Editing an antibody against a bacterial 4Fe-4S ferredoxin-type domain-containing protein

The surface this antibody covers is a patch of cysteine-rich loops and short helices on a bacterial 4Fe-4S ferredoxin-type domain-containing protein. It offers a phenylalanine, several prolines and aliphatic side chains, a glutamate, an asparagine and stretches of exposed backbone. All structures and outcomes here come from computation, not from measurement.

The target sequence is: MAVKIIESCVNCFACEPVCPSNAIYEAKPHFLVDSKKCTECEGDFPVFQCASICPIEGAILDSLGLAINPPGSLTGIPPEKMAEAMAELQSH

The starting antibody Fv is: VH: QVQLQESGPGLVKPSETLSLTCTVSGFSINSHGLHWVRQAPGKGLEWLGVIYYYGIILYNTPFTSRLTISVDTSKNQFSLKLSSVTAADTAVYYCARQGSTYFDHWGQGTLVTVSS VL: EIVLTQSPDFQSVTPKEKVTITCRASQSVRNRLHWYQQKPDQSPKLLIKHISESVSGIPSRFSGSGSGTDFTLTINSLEAEDAATYYCQQHHGYPVTFGQGTKLEIK

This is the structural model for those sequences.
Amino acid sequence: MAVKIIESCVNCFACEPVCPSNAIYEAKPHFLVDSKKCTECEGDFPVFQCASICPIEGAILDSLGLAINPPGSLTGIPPEKMAEAMAELQSH
Amino acid sequence: QVQLQESGPGLVKPSETLSLTCTVSGFSINSHGLHWVRQAPGKGLEWLGVIYYYGIILYNTPFTSRLTISVDTSKNQFSLKLSSVTAADTAVYYCARQGSTYFDHWGQGTLVTVSS
Amino acid sequence: EIVLTQSPDFQSVTPKEKVTITCRASQSVRNRLHWYQQKPDQSPKLLIKHISESVSGIPSRFSGSGSGTDFTLTINSLEAEDAATYYCQQHHGYPVTFGQGTKLEIK
């Protein structure tokens, strides 16, 4: 079972270093999870490390398709600014 | 081409705040982790901290009470402030861009001397 | 914190010799181990990424190997311009750390 990073990812590079099994990698159009390497942090951490650091609420899903990065922790982007943030990152 | 360049005063008095700016070009400041690393004269490299665009800021433990990293996206700049400096903070300060888990581009470095 | 210990601290070397520098991590860093060259009065330059991956613009005489906790930078047929200090760096979680450096001088 593995988590999934979806198209709302802003490619900030924050999550790759925190994955204990090195399952997260850079790809286009956004970062991806190698499902064969993802352990859901079992045996390493009580919480998903990627979801704990991701700035975009809902960008990381569990194996059932439910969002796991919690509201209000690292999610600082107001909903009205999401499209601007995505366009800004993709424009370079 | 990707470039990073540090700027700021080269001399700071003890107990004051060291303030540096890194100006980036050739990439969007929003798209990479941006780090500060320093090197005391004749010594090795010391990681200070990182900022990721949307407010993810991580500091090396010894600096958590004195260090502030911030970003100004309209100017393509990110900054370092280190308060209450002593002679031990004399170093060359580098800004660096993260690719994957390595630093793919570095500024030229700027020497900051803490002296009366 | 993950400590990186390099060996040797210093080595005086003859051109065209093969040189090896080691880096040991206090715990596994997976493939998140990278090597830098720093010449006097210059910023560090990335030489090898992810243990053994080449970097554009870096001479092929530089290579890396290892896994987990034990890593080696190799310079095949050293050139005079390779006199520098070499650092390993890890980014497995936080904080980022560097080895203490290995200085190479030309005999």

HC and LC mark the binder's heavy and light chains, each numbered sequentially rather than by an antibody scheme. Every trial edits the best design so far, the incumbent, which is replaced only when a variant comes out ahead.

Problem 1. What happens when HC Y54F is combined with LC R30Q/H91Y/G93W?

Solution. The variant comes out far behind in the prediction. In the incumbent, HC Y54 lies against target V10 and P55, LC R30 hydrogen-bonds to the backbone of target P20, and LC H91 and G93 both meet target P17. The variant cannot be placed reliably. Crowding around that proline is plausible, but no edit is isolated.

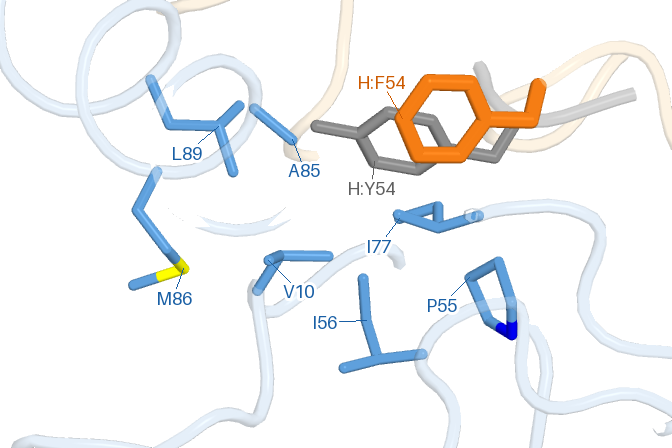
HC Y54F near target V10 and P55, with the old side chain gray, the new one orange and target residues blue. Each close-up shows one of several predicted models, with close polar atoms joined by dashes; some don't hold up in repeat predictions, and the text doesn't count them.

Problem 2. How does HC S31Q/Y54W, enlarging residues in CDR-H1 and CDR-H2, fare?

Solution. It comes out behind, with no dependable pose. HC S31 only grazes target N11 and F13, while HC Y54 rests on target V10 and P55. Tryptophan may fit that nonpolar spot poorly, although the glutamine could equally be responsible.

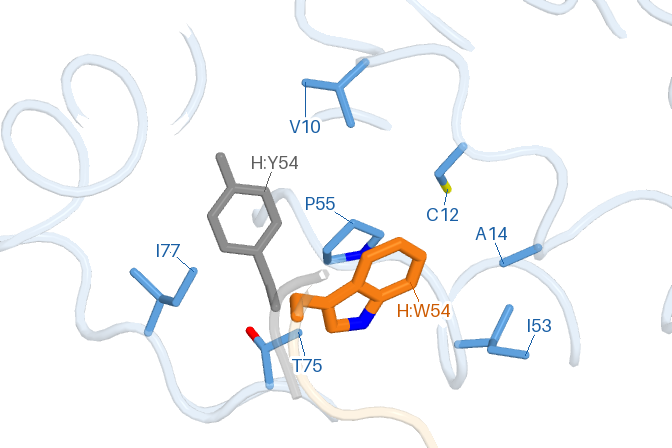
HC Y54W near target V10, P55 and I77.

Problem 3. Does HC S100N, exchanging one polar residue for another in CDR-H3, matter?

Solution. The prediction puts it far behind. The serine hydrogen-bonds to target E16. Asparagine can also donate a hydrogen bond, but its larger amide may not fit the same space. Without a trustworthy model of the new complex, that remains an inference.

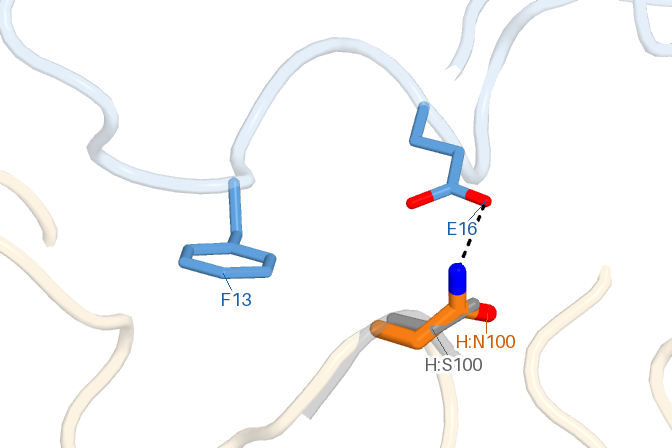
HC S100N beside target F13 and E16.

Problem 4. What about HC G33Y/Y54N/I56V/G99I, spread across the heavy-chain CDRs?

Solution. This set lands far behind, and its placement is uncertain. Both glycines sit at the edge of target F13, where large side chains might collide. The other edits reduce the nonpolar surface that HC Y54 and I56 present to target V10, I53 and P55. Either effect could contribute.

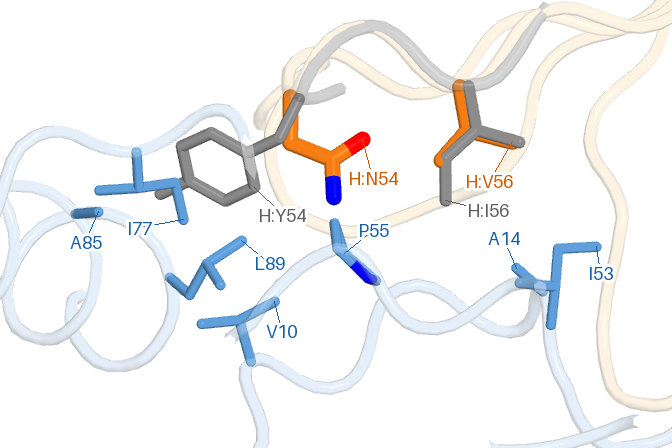
HC Y54N/I56V, laid onto the incumbent's pose, near target V10, I53 and P55.

Problem 5. Where does HC S31K/Y54F/I56T/G99P leave the design?

Solution. It comes out about level, so the incumbent stays. In a shifted pose, HC K31 lies against target F13, HC F54 against target V10, I77 and A85, and HC T56 against target A14 and I53. HC P99 makes no lasting contact. LC R30 gains a salt bridge to target D44, but HC Q98 and S100 lose their hydrogen bonds to target F13 and E16. Gains and losses apparently cancel.

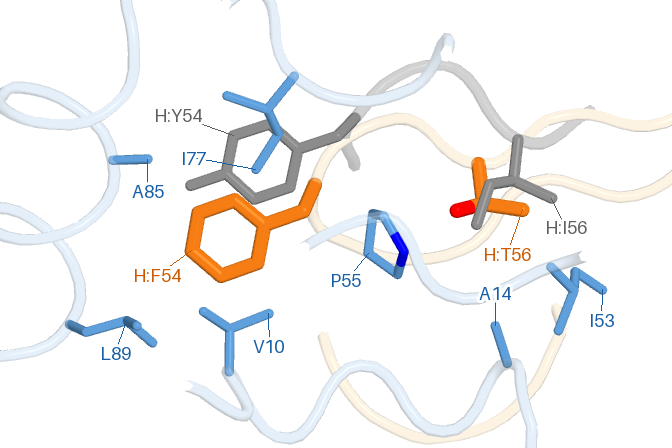
HC Y54F/I56T among target V10, A14, I53 and I77.

Problem 6. What follows from LC Y94T, which removes an aromatic ring from CDR-L3?

Solution. It comes out ahead in the prediction and is carried forward. The tyrosine hydrogen-bonds to the backbone of target A14 and touches target P17, V18 and I53, whereas threonine has no consistent partner. The binder shifts, and HC Y53 reaches target I56. The lost contacts cannot explain the gain; perhaps a smaller residue lets the whole antibody settle more favorably.

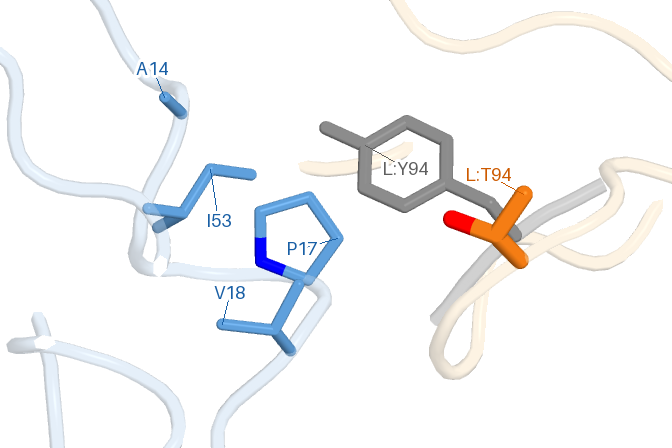
LC Y94T near target A14, P17, V18 and I53.

Problem 7. How does the more hydrophobic pair LC R32W/H92M compare with the new incumbent?

Solution. It falls far behind, with no reliable pose. In CDR-L1, LC R32 hydrogen-bonds to target N22 and the backbone of target E16 and C19, while LC H92 rests on target P20. A rigid indole probably cannot reproduce that polar network, though the methionine's share is unknown.

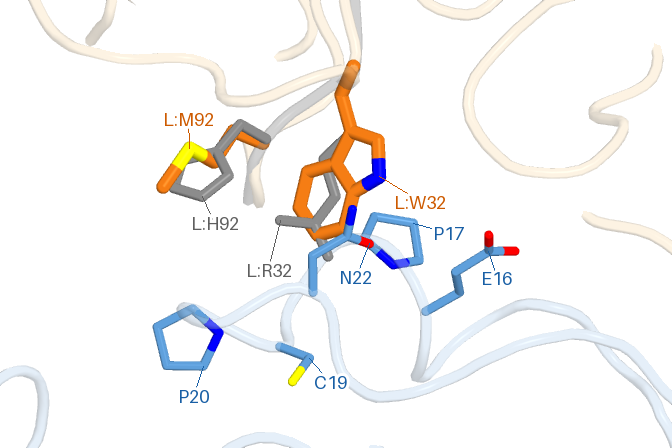
LC R32W/H92M, laid onto the incumbent's pose, near target E16, C19, P20 and N22.

Problem 8. What should we expect from HC T101F with LC N31L/H91W/G93S?

Solution. The variant trails far behind in the prediction. HC T101, LC H91 and LC G93 surround target P17, so bigger side chains may overfill the space. Leucine also cannot make the side-chain hydrogen bond that LC N31 offers target N22. No clear pose emerges to test either idea.

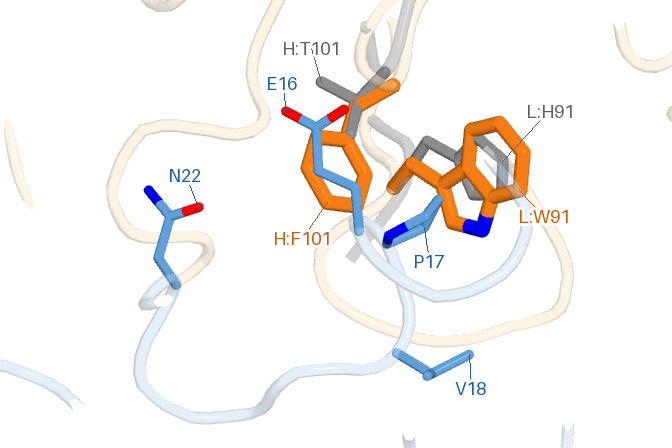
HC T101F and LC H91W, laid onto the incumbent's pose, around target E16, P17 and V18.

Problem 9. Suppose both chains receive a tyrosine, through HC I56Y and LC G93Y?

Solution. The pair comes out far behind and cannot be positioned with confidence. HC I56 ordinarily fits against target I53 and P55, and LC G93 forms a backbone-to-backbone hydrogen bond with target P17. A ring could obstruct either close approach.

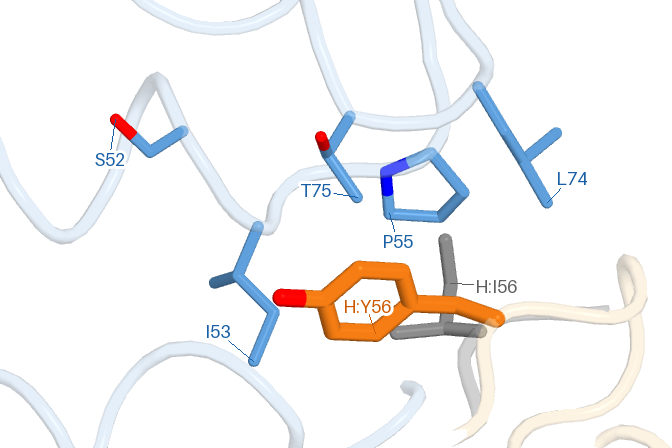
HC I56Y, laid onto the incumbent's pose, near target I53, P55 and T75.

Problem 10. What does LC G93Y do alone?

Solution. It too ends far behind, again without a settled pose. This edit is therefore enough for a large loss, and the previous trial says little about HC I56Y. Glycine's small size or backbone freedom probably permits the bond to target P17, consistent with the earlier sets containing tryptophan or serine here.

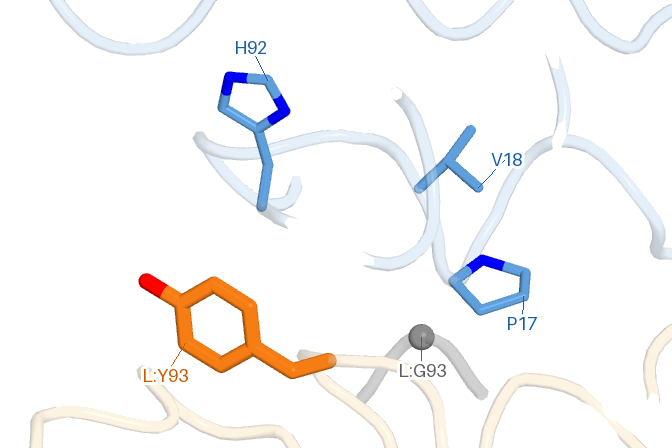
LC G93Y with target P17, V18 and the target's own H92.

Problem 11. What is the effect of HC Y53R, which adds a charge to CDR-H2?

Solution. The prediction places it behind. Tyrosine covers target V10, C12, P55 and I56. In a shifted pose, arginine keeps target V10, bonds to its backbone and forms a salt bridge with target E88, while HC Y54 takes over target P55 and I56. The new polar contacts seem not to repay the loss of a ring on this nonpolar patch.

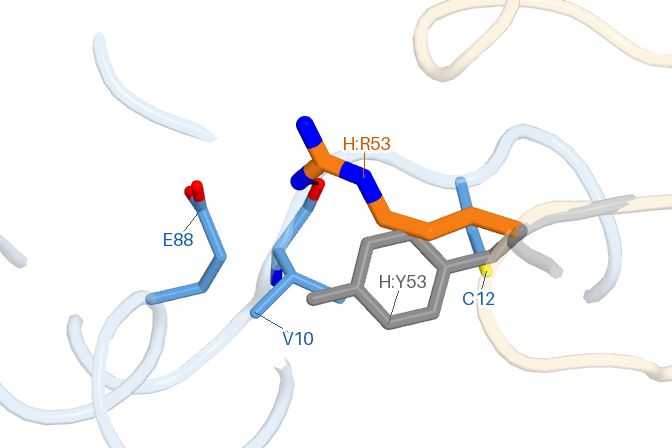
HC Y53R near target V10, C12 and E88, with the old binder laid onto the new pose.

Problem 12. And next door, what comes of HC Y52N?

Solution. The design drops far behind. The tyrosine lies across target F13 and A14, and a short polar amide probably cannot cover them as well. Where the asparagine would sit is unresolved.

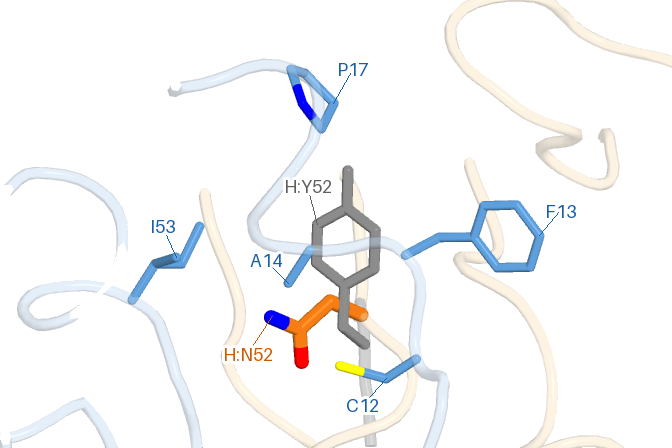
HC Y52N, laid onto the incumbent's pose, beside target C12, F13 and A14.

Problem 13. How does HC H32I, an aliphatic replacement in CDR-H1, perform?

Solution. It comes out far behind in the prediction. Histidine and isoleucine both lean on target F13, so the contacts do not explain the loss. A more hydrophobic partner for a phenylalanine is not automatically favored.

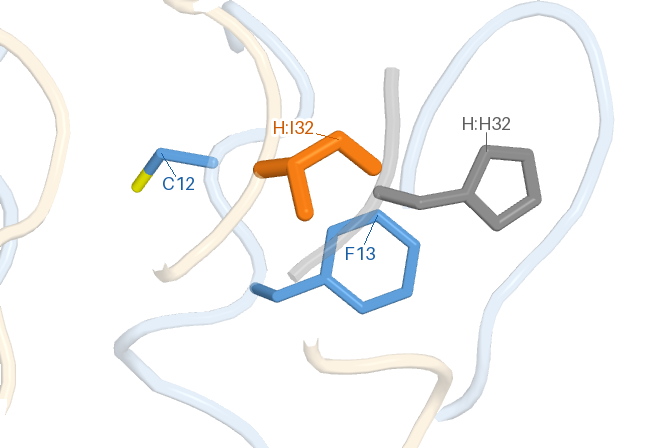
HC H32I beside target C12 and F13.

Problem 14. What if HC G33T/S100R is joined by LC N31K/R32K?

Solution. The combination finishes far behind, with no convincing pose. Threonine adds bulk beside target C12 and F13, and arginine replaces the small serine bonded to target E16. The lysines alter the hydrogen-bond donors facing target N22 and the nearby backbone. Positive charge might seem to suit the glutamate, but fit may matter more; the edits cannot be separated here.

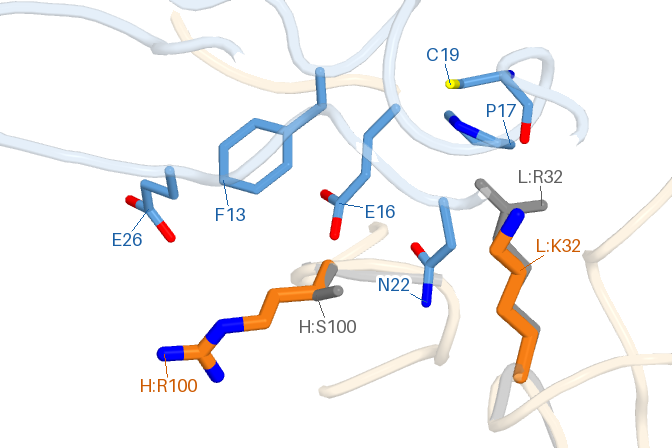
LC R32K and HC S100R, laid onto the incumbent's pose, near target E16, C19 and N22.

Problem 15. Where do the long, basic side chains of HC H32R/I56K place the design?

Solution. They put it ahead in the prediction, and both join LC Y94T in the incumbent. HC R32 stays against target F13, and HC K56 keeps target I53 while releasing target P55. HC Y54 picks up that proline and bonds to the backbone of target I53, although HC Y52 leaves target F13 and HC Y53 leaves target I56. Arginine, like histidine and unlike isoleucine, has a flat group that may suit a phenyl ring, but neither edit can be credited alone.

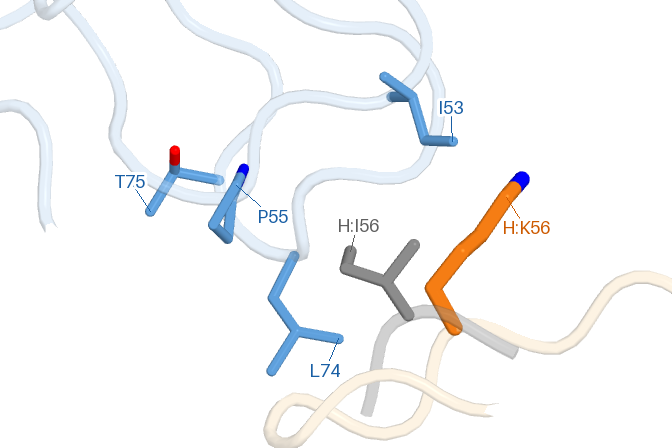
HC I56K near target I53, P55, L74 and T75.

Problem 16. What results from HC I29L/N30S/G55I together with LC R32K?

Solution. The variant comes out ahead and becomes the incumbent with all these edits. HC I55 reaches target P55, G76 and I77, where glycine has no stable contact. HC L29 has no regular target partner, and HC S30 only brushes the surface. LC K32 gives up target N22 but hydrogen-bonds to the backbone of target E16, P17 and C19, whose carbonyls should suit its ammonium group.

Elsewhere, HC G33 gains a backbone bond to target C12, and HC Y52 and Y53 regain target F13 and I56 respectively, while HC Y54 loses its recent contacts. The added nonpolar packing is a plausible contributor, though not isolated. Notice that LC R32K also appears in trial 14: a set's loss does not condemn every member.

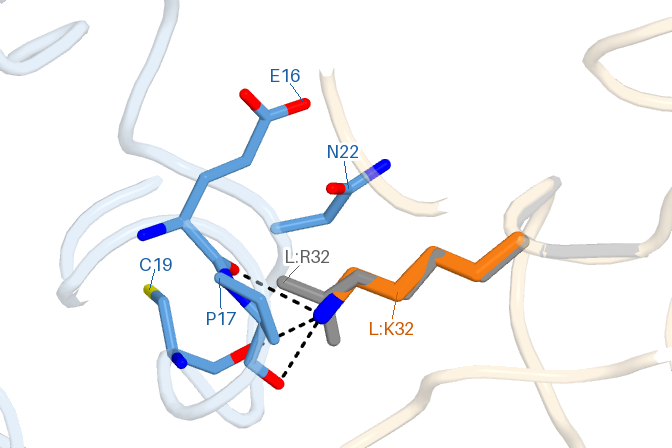
LC R32K near target E16, P17, C19 and N22, with the old binder laid onto the new pose.

Problem 17. What does exchanging rings in CDR-L3, through LC H92Y, do?

Solution. It leaves the design behind the incumbent. Tyrosine rests on target P20 as histidine does, while LC R30 gains a salt bridge to target D44 and LC K32 a hydrogen bond to target N22. These contacts do not account for the decline.

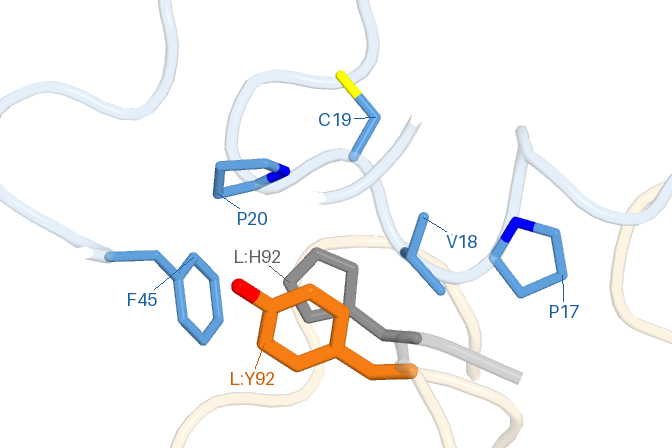
LC H92Y near target P17, P20 and F45.

Problem 18. How does trimming CDR-H3 with HC T101A turn out?

Solution. It comes out behind in the prediction. Threonine touches target E16 and P17, but alanine reaches only the proline. HC G33 loses its bond to target C12 and HC I55 loses target P55, while HC Y52 gains target I53 and LC R30 gains contacts with target P20 and D44. Threonine may help seat the heavy chain by filling this small space.

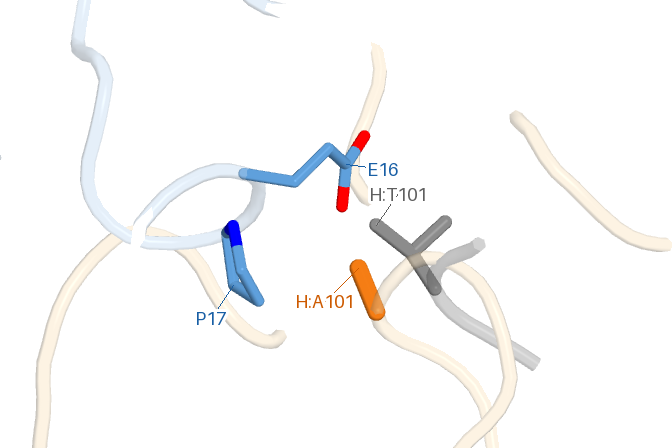
HC T101A beside target E16 and P17.

The best design is that of trial 16, carrying HC I29L/N30S/H32R/G55I/I56K and LC R32K/Y94T. It comes out far ahead of the start in the prediction, and its modelled interface is moderately confident.

Its sequence is: VH: QVQLQESGPGLVKPSETLSLTCTVSGFSLSSRGLHWVRQAPGKGLEWLGVIYYYIKILYNTPFTSRLTISVDTSKNQFSLKLSSVTAADTAVYYCARQGSTYFDHWGQGTLVTVSS VL: EIVLTQSPDFQSVTPKEKVTITCRASQSVRNKLHWYQQKPDQSPKLLIKHISESVSGIPSRFSGSGSGTDFTLTINSLEAEDAATYYCQQHHGTPVTFGQGTKLEIK

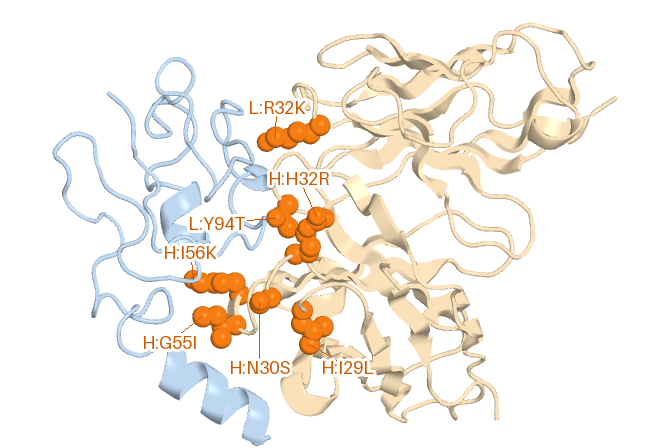
The whole final complex, with the target pale blue, the binder pale orange and side chains that differ from the start as orange spheres.

What, then, does this target want? Around target E16 and P17, the predictions favor compact residues: glycine at LC 93, serine at HC 100 and threonine at HC 101. They favor lysine or arginine at LC 32, donating hydrogen bonds to exposed backbone, and histidine over tyrosine at LC 92 against target P20. LC H91 on target P17 and LC R30 and N31 at target N22 complete this side, though none is tested alone.

Around target F13, the predictions favor tyrosine at HC 52 and histidine or arginine at HC 32, with HC G33 and Q98 bonding to the target backbone. The nonpolar patch around target V10, P55 and I77 prefers tyrosine to arginine at HC 53. Isoleucine at HC 55 and lysine at HC 56, each supported only as part of a set, extend the coverage, and in the final model that lysine bonds to the backbone of target S52 and T75.

The predictions discourage bulk around target P17, asparagine at HC 52 or 100, and isoleucine at HC 32. They also warn against collecting contacts for their own sake: designs with new salt bridges can fall behind, while threonine at LC 94 is favored over a tyrosine that touches much more of the target.